The binder covers a patch near the N-terminal end of a phosphoesterase from a Spirochaetales bacterium. The patch spans two helical stretches and their neighbouring loops, with leucines, an alanine and prolines set among acidic side chains. The binder itself is a helical miniprotein of 72 residues.

Target sequence: MGKYLIFSDLHGERRALELLLEQIDLLEIDLFVCAGDVGMERVSDLLAPLPLLLVRGNCDFHRPAPPRYATATFEGRTLFVTHGHIVRSWEEAPHPLTTEDLFISGHTHVASLTHPSGGPICLNPGSLSSPRDYSPPSYALLSRGKIVIKSLLDGSLLAQIELTELSPL

Starting binder: QRFSREFFRELERFSPFFGRRFARTIRRRLRRRGGESPEALARYARELVGRARPKFRDFLRRLVAKYRRLAQ

Computed backbone of the complex, before any changes:
Amino acid sequence: MGKYLIFSDLHGERRALELLLEQIDLLEIDLFVCAGDVGMERVSDLLAPLPLLLVRGNCDFHRPAPPRYATATFEGRTLFVTHGHIVRSWEEAPHPLTTEDLFISGHTHVASLTHPSGGPICLNPGSLSSPRDYSPPSYALLSRGKIVIKSLLDGSLLAQIELTELSPL
Amino acid sequence: QRFSREFFRELERFSPFFGRRFARTIRRRLRRRGGESPEALARYARELVGRARPKFRDFLRRLVAKYRRLAQ
Repeated sequence: MGKYLIFSDLHGERRALELLLEQIDLLEIDLFVCAGDVGMERVSDLLAPLPLLLVRGNCDFHRPAPPRYATATFEGRTLFVTHGHIVRSWEEAPHPLTTEDLFISGHTHVASLTHPSGGPICLNPGSLSSPRDYSPPSYALLSRGKIVIKSLLDGSLLAQIELTELSPL
Repeated sequence: QRFSREFFRELERFSPFFGRRFARTIRRRLRRRGGESPEALARYARELVGRARPKFRDFLRRLVAKYRRLAQ
């Protein structure tokens, strides 16, 4: 099983995406996930042949519009992906999320990885291009056994949560 | 070798931006994984088939078959 690479709030900065693609191993990535405000057309062409799950951000006006939210599955966990300008927290999601699931959002341009009591793991990968609060540009990797947030600038670890494996025996 | 140069040229046919960026990244990763022999290229293409969007799979399968033949 490969990894999901999660980024957000690119705001049309092709160079930031190119820098990301230069530092990752394509054979390790099964899915790119963008939590909105991609800010450019045809971003999927830059990621070909690998698939992209993209949701609509508040600054995304091109047509056809991406969906407002989407779901994916990673090793038994449901990933609920939204930008965060309409569905603002995991409590507002249109279906329940377990404590094993992920609520993935963007919008704030501030990387965050938390696990609230009674709720899912809440991940914001930060902005790949335009971070706020003195953060570096960042992205996240979801892999077997962990979620990490990394700096685009030097690959350093910004946050991590260990995951309990959900595969049945 | 000459096989790896042709392989990357064929990958660049997907699109000008994809081919240029991903071809360079793939070459770097292949060198770290044991080289650019026809066998290694076929293995890389086969792994990529499983990850690729449907519209790219037929092309990638043809690359697998080609480089398996060249490996013999």

Every structure and outcome here is computed rather than measured, with effects on binding judged from models of the complex. Each mutant carries one change to the binder and is compared with the reference, the best design up to that point.

## Methionine at 52

We try p.Ala52Met, and binding drops, per the model. The binder's Ala52 sits in a loop against the target's Pro49. With methionine there, the model cannot place the binder reliably. The longer side chain may not fit, though that is only an inference.

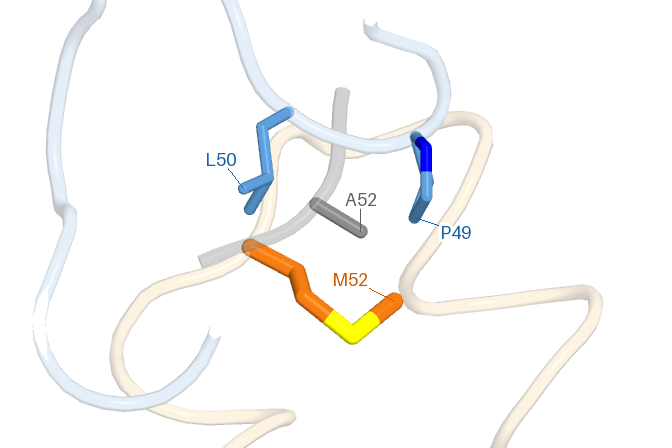
The p.Ala52Met mutant is laid onto the earlier pose, with the old side chain gray, the new one orange, and target Pro49 and Leu50 blue. Here and below, any dashes link polar atoms that lie close in one sampled model; the description keeps to bonds found in a majority of the models.

## Arginine at 47

The model says p.Glu47Arg strengthens the interface. Both side chains reach from the binder's third helix to the target's Leu27, and the binder's Arg53 now also leans on target Ser44. A positive charge plausibly suits the surroundings, which include target Glu28 and Asp30, although Arg47 forms no salt bridge. This mutant becomes the reference.

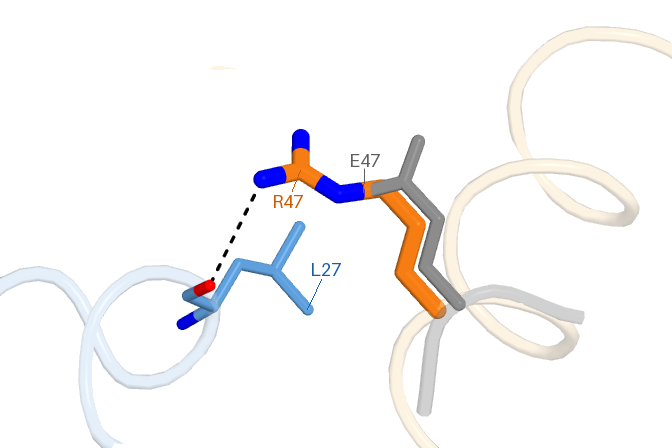
A close view of p.Glu47Arg beside target Leu27.

## Serine at 19

Should p.Gly19Ser be made, recognition of the target is predicted to deteriorate. Neither residue at this position in the second helix keeps a steady hold on the target, and the binder's Arg51 even gains a contact with target Glu28. The contacts do not explain the decline, and Gly19 stays.

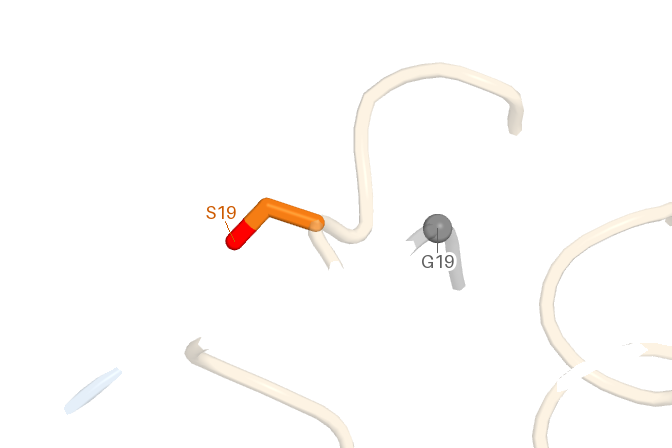
The site of p.Gly19Ser, with no target residue near enough to draw.

## Valine at 56

Applied to this binder, p.Phe56Val yields a much looser predicted complex. Phe56, in the binder's fourth helix, lies against the target's Ala48 and Pro49, while the valine mutant has no dependable pose. Valine is probably too short to replace a ring covering that nonpolar spot.

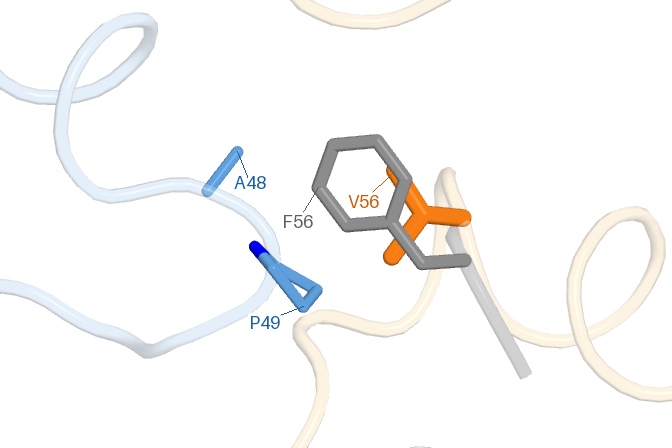
Target Ala48 and Pro49 next to p.Phe56Val.

## Isoleucine at 48

Here is the call for p.Leu48Ile: predicted binding is sharply down. The binder's Leu48, in the third helix, rests on the target's Leu27. With isoleucine, the binder's placement becomes uncertain. The two residues are isomers, so shape is the likely issue: isoleucine branches closer to the backbone.

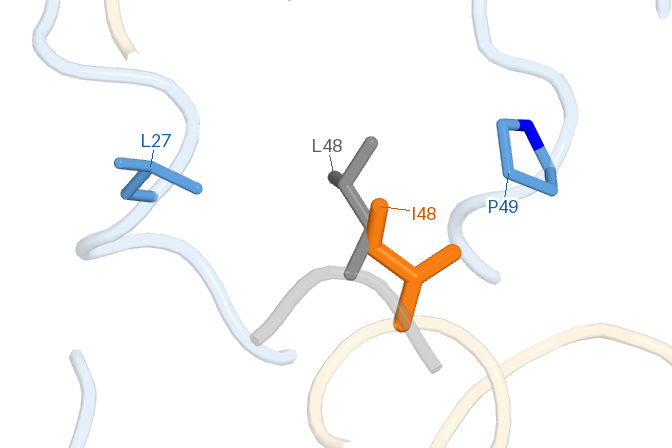
The change p.Leu48Ile, with target Leu27 and Pro49.

## Glutamine at 21

For p.Arg21Gln, the model's call is worse. The binder's Arg21, in the second helix, forms a salt bridge with target Glu22, whereas glutamine lies against target Leu21. The binder's Phe22 loses that leucine, and its Arg29 picks up target Leu27. A polar amide beside a leucine may be poor compensation for the charge pair.

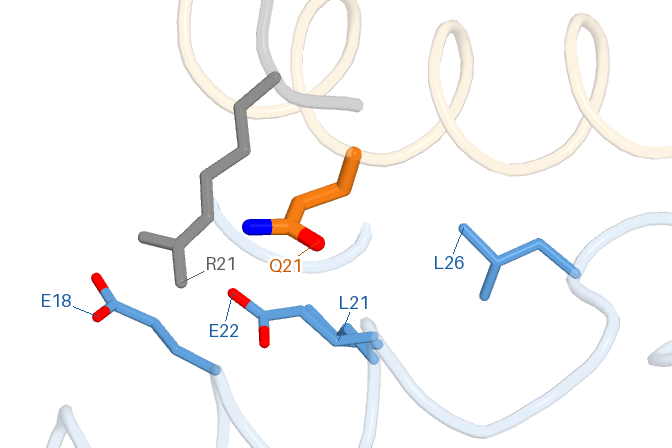
Target Glu18, Leu21, Glu22 and Leu26 around p.Arg21Gln, with the old binder laid onto the new pose.

## Tyrosine at 17

With p.Phe17Tyr, modelled binding falls. In the reference, Phe17 of the binder's second helix meets target Glu18 and Leu21. Tyrosine instead touches target Leu46 and hydrogen bonds to target Arg14, while the binder's Phe22 leaves target Leu21. The hydroxyl may draw the ring away from more useful packing.

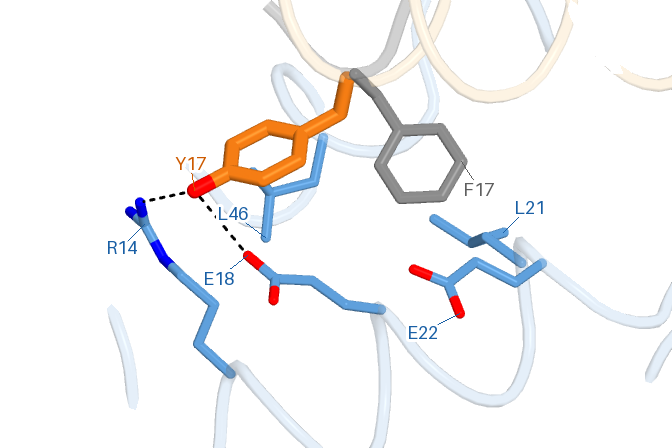
The change p.Phe17Tyr among target Arg14, Glu18, Leu21, Glu22 and Leu46.

## Threonine at 51

The model says p.Arg51Thr greatly weakens the interface. From the binder's third helix, Arg51 lies along target Leu27, hydrogen bonds to its backbone and forms a salt bridge with target Asp30. The threonine mutant settles into no reliable pose, presumably because a short, neutral side chain cannot do those jobs.

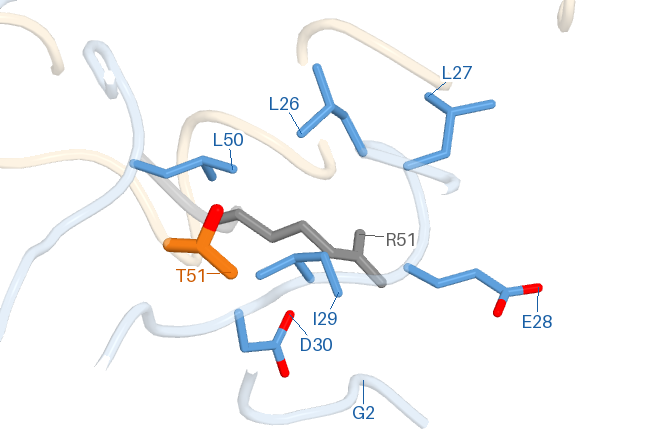
A view of p.Arg51Thr, with nearby target residues including Leu27, Glu28 and Asp30.

## Methionine at 21

Should p.Arg21Met be made, recognition is expected to improve. Methionine gives up the salt bridge to target Glu22 and settles against target Glu18 and Leu21, while the binder's Arg24 takes over the charge pair. The binder's Phe18 gains target Leu50, and its Phe22 trades target Leu21 for Leu27. A flexible, nonpolar chain seems to suit this spot better than glutamine does. Met21 joins Arg47 in the reference.

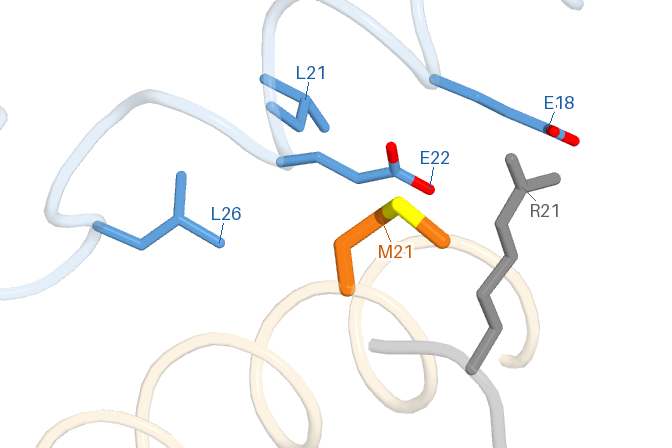
The old binder is laid onto the new pose to show p.Arg21Met near target Glu18, Leu21, Glu22 and Leu26.

## Leucine at 52

Introducing p.Ala52Leu gives a far weaker binder in the prediction. Where alanine tucks against target Pro49, leucine leaves the complex without a trustworthy pose. Together with the methionine result, this suggests that the loop position has little room to spare.

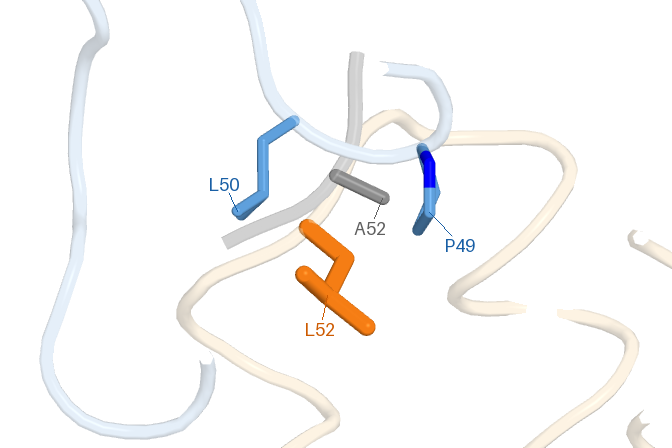
Target Pro49 and Leu50 alongside p.Ala52Leu.

## Tyrosine at 20

The call for p.Arg20Tyr is that computed binding is well down. Arg20, in the binder's second helix, sits near the like charge of target Arg14, and tyrosine removes that pairing without finding a steady partner. The binder gains some contacts elsewhere, but its Phe14 loses target Pro49, its Ser15 loses a hydrogen bond to target Ala48, and its Phe17 loses target Leu17. That rearrangement may outweigh any relief from repulsion.

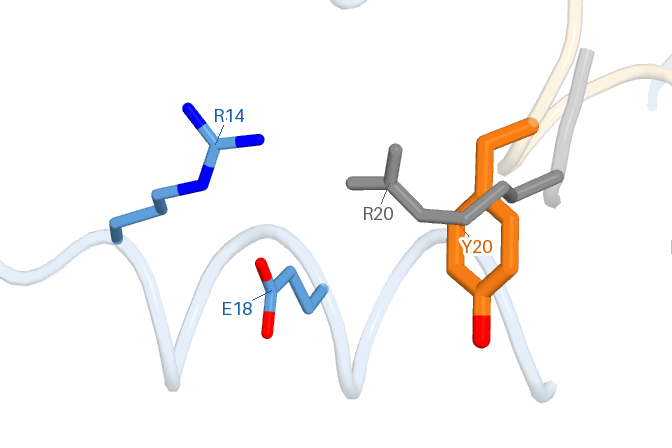
The change p.Arg20Tyr, with target Arg14 and Glu18.

## Methionine at 48

For p.Leu48Met, the predicted verdict is worse. Methionine gives up leucine's contact with target Leu27 and only grazes target Pro49. Gains elsewhere, including a hydrogen bond from the binder's Arg28 to the backbone of target Ile24, do not rescue it. As with isoleucine, being nonpolar and similar in size appears insufficient.

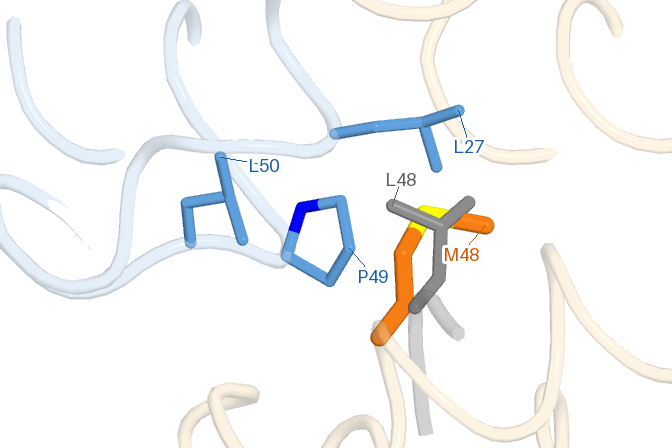
Target Leu27, Pro49 and Leu50 around p.Leu48Met.

## Lysine at 25

We try p.Thr25Lys, and binding drops steeply, per the model. Thr25, in the binder's second helix, touches target Asp25. Lysine instead hydrogen bonds to the backbone of target Leu21, Glu22 and Ile24. Meanwhile the binder's Phe14, Phe17 and Arg53 lose target Pro49, Leu17 and Ala48, respectively. The new bonds seem to come at the expense of packing farther away.

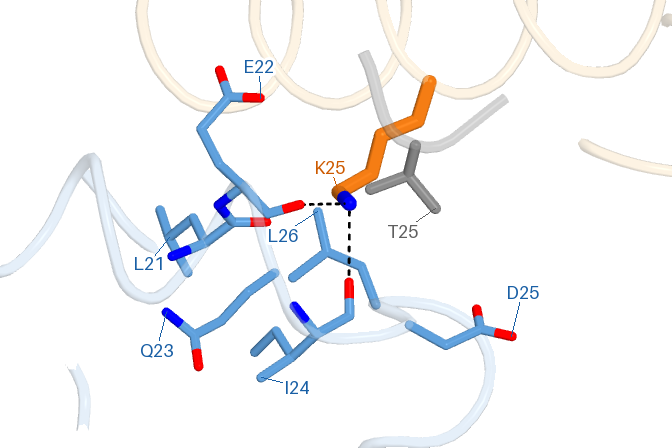
The change p.Thr25Lys beside the target stretch from Leu21 to Leu26.

## Leucine at 21

According to the model, p.Met21Leu weakens the interface substantially. The new side chain still touches target Leu21 but swaps target Glu18 for Glu22. The binder's Phe14 and Phe17 lose target Pro49 and Leu17, and its Arg53 loses a hydrogen bond to target Leu50. Nonpolar character alone seems inadequate, and methionine's unbranched shape may matter too.

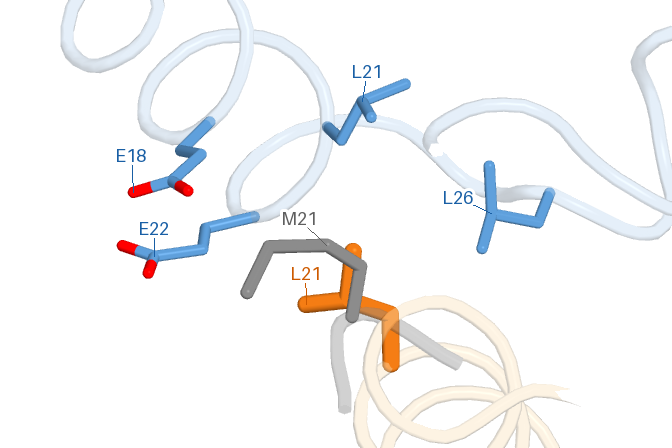
A close view of p.Met21Leu with target Glu18, Leu21, Glu22 and Leu26.

## Leucine at 18

Should p.Phe18Leu be made, predicted recognition deteriorates. Phe18, in the binder's second helix, touches target Leu26 and the run from Leu47 to Leu50, and makes a backbone hydrogen bond with target Leu46. Leucine keeps only Pro49, and the binder's Phe14, Ser15 and Phe17 also shed contacts. The smaller side chain probably underfills this nonpolar site.

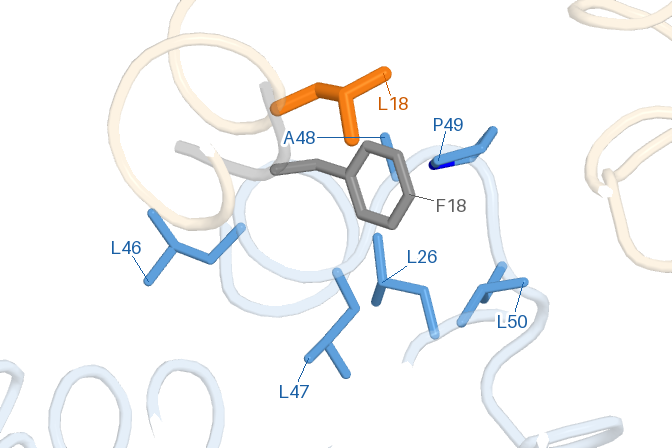
The change p.Phe18Leu against target Leu26 and Leu46 through Leu50.

## Valine at 17

Applied to the reference, p.Phe17Val yields a much looser binder in the model. By now the binder's Phe17 spans target Arg14, Leu17, Glu18, Leu21 and Leu46, and valine reaches only Leu46. A new salt bridge from the binder's Arg29 to target Glu28 does not compensate. Taken with tyrosine, this points to a preference for a large ring without a polar tip.

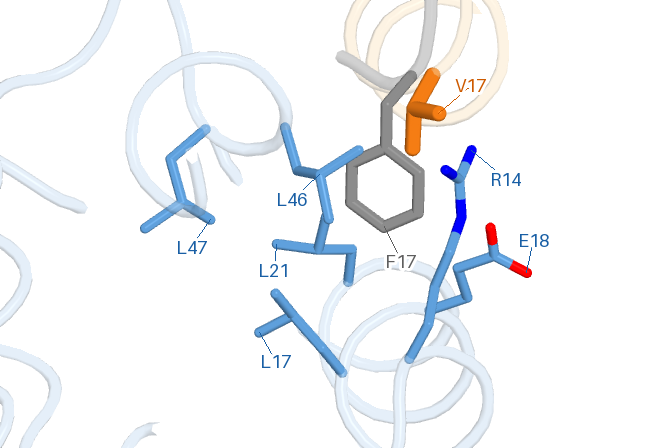
The site of p.Phe17Val, with target residues including Leu17, Glu18, Leu21 and Leu46.

## Isoleucine at 22

Here is the call for p.Phe22Ile: predicted binding is up. Both side chains reach from the binder's second helix to target Leu26 and Leu27, so the differences lie nearby. The binder's Thr25 now touches target Leu27 and hydrogen bonds to the backbone of target Leu26, its Arg28 bonds to the backbone of target Ile24, and its Ile26 releases target Leu27. The smaller side chain may let the helix sit more snugly. Ile22 enters the reference.

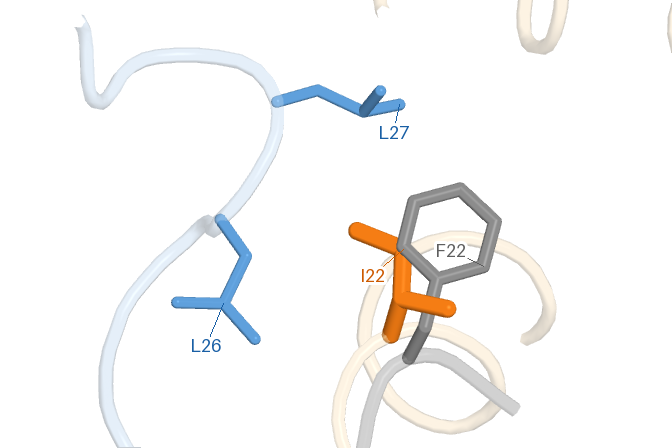
Target Leu26 and Leu27 beside p.Phe22Ile.

## Serine at 18

For p.Phe18Ser, the model's call is far worse. Serine hydrogen bonds to the backbone of target Leu46 and Ala48 and still touches target Leu47, but the ring's packing against Ala48, Pro49 and Leu50 is gone. The binder's Arg20 also loses its salt bridge to target Glu18. As with leucine, lost nonpolar coverage is the likely cost.

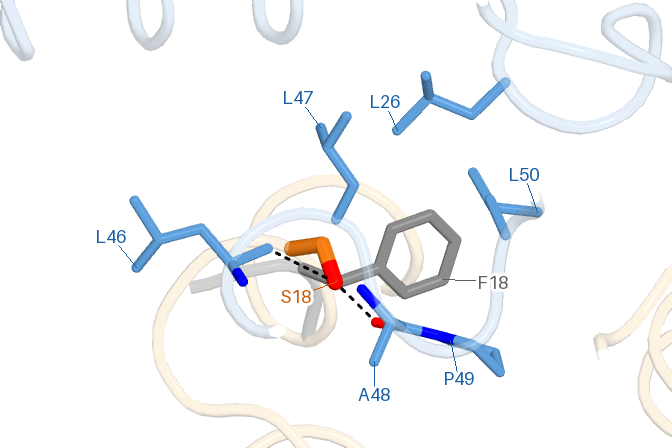
A view of p.Phe18Ser with target Leu26 and Leu46 through Leu50.

## What this target wants

The best design overall is p.Arg21Met + p.Phe22Ile + p.Glu47Arg. Its predicted binding is far better than the starting binder's, and its interface is modelled with confidence.

Final binder: QRFSREFFRELERFSPFFGRMIARTIRRRLRRRGGESPEALARYARRLVGRARPKFRDFLRRLVAKYRRLAQ

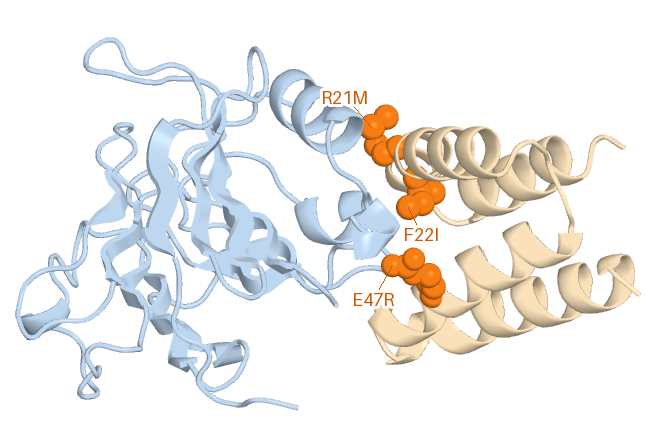
The whole final complex, with the target pale blue, the binder pale orange and the side chains that differ from the start as orange spheres.

The predictions favor phenylalanine at binder positions 17, 18 and 56. Phe17 covers target Leu17, Leu21 and Leu46, while Phe18 and Phe56 converge on target Ala48 and Pro49. Beside that proline, binder position 52 does best as a small alanine.

Around target Leu21, Leu26 and Leu27, shape appears to count as much as nonpolar character. The favored binder residues are flexible methionine at 21, compact isoleucine at 22, short threonine at 25 and leucine at 48, with glycine kept at 19 for reasons the contacts leave open.

Along the acidic border, the models favor arginine. In the final complex, the binder's Arg47 and Arg51 both hydrogen bond to the backbone of target Leu27, while its Arg20 and Arg51 pair with target Glu18 and Asp30, respectively. The binder's Arg24, Arg29 and Arg53 add further polar contacts, though none was varied.

The predictions argue against shrinking the three key rings, crowding position 52, replacing Arg20 or Arg51, and assuming that similar nonpolar residues are interchangeable. Above all, they discourage trading broad packing for extra hydrogen bonds, as happens with tyrosine at 17, serine at 18 and lysine at 25.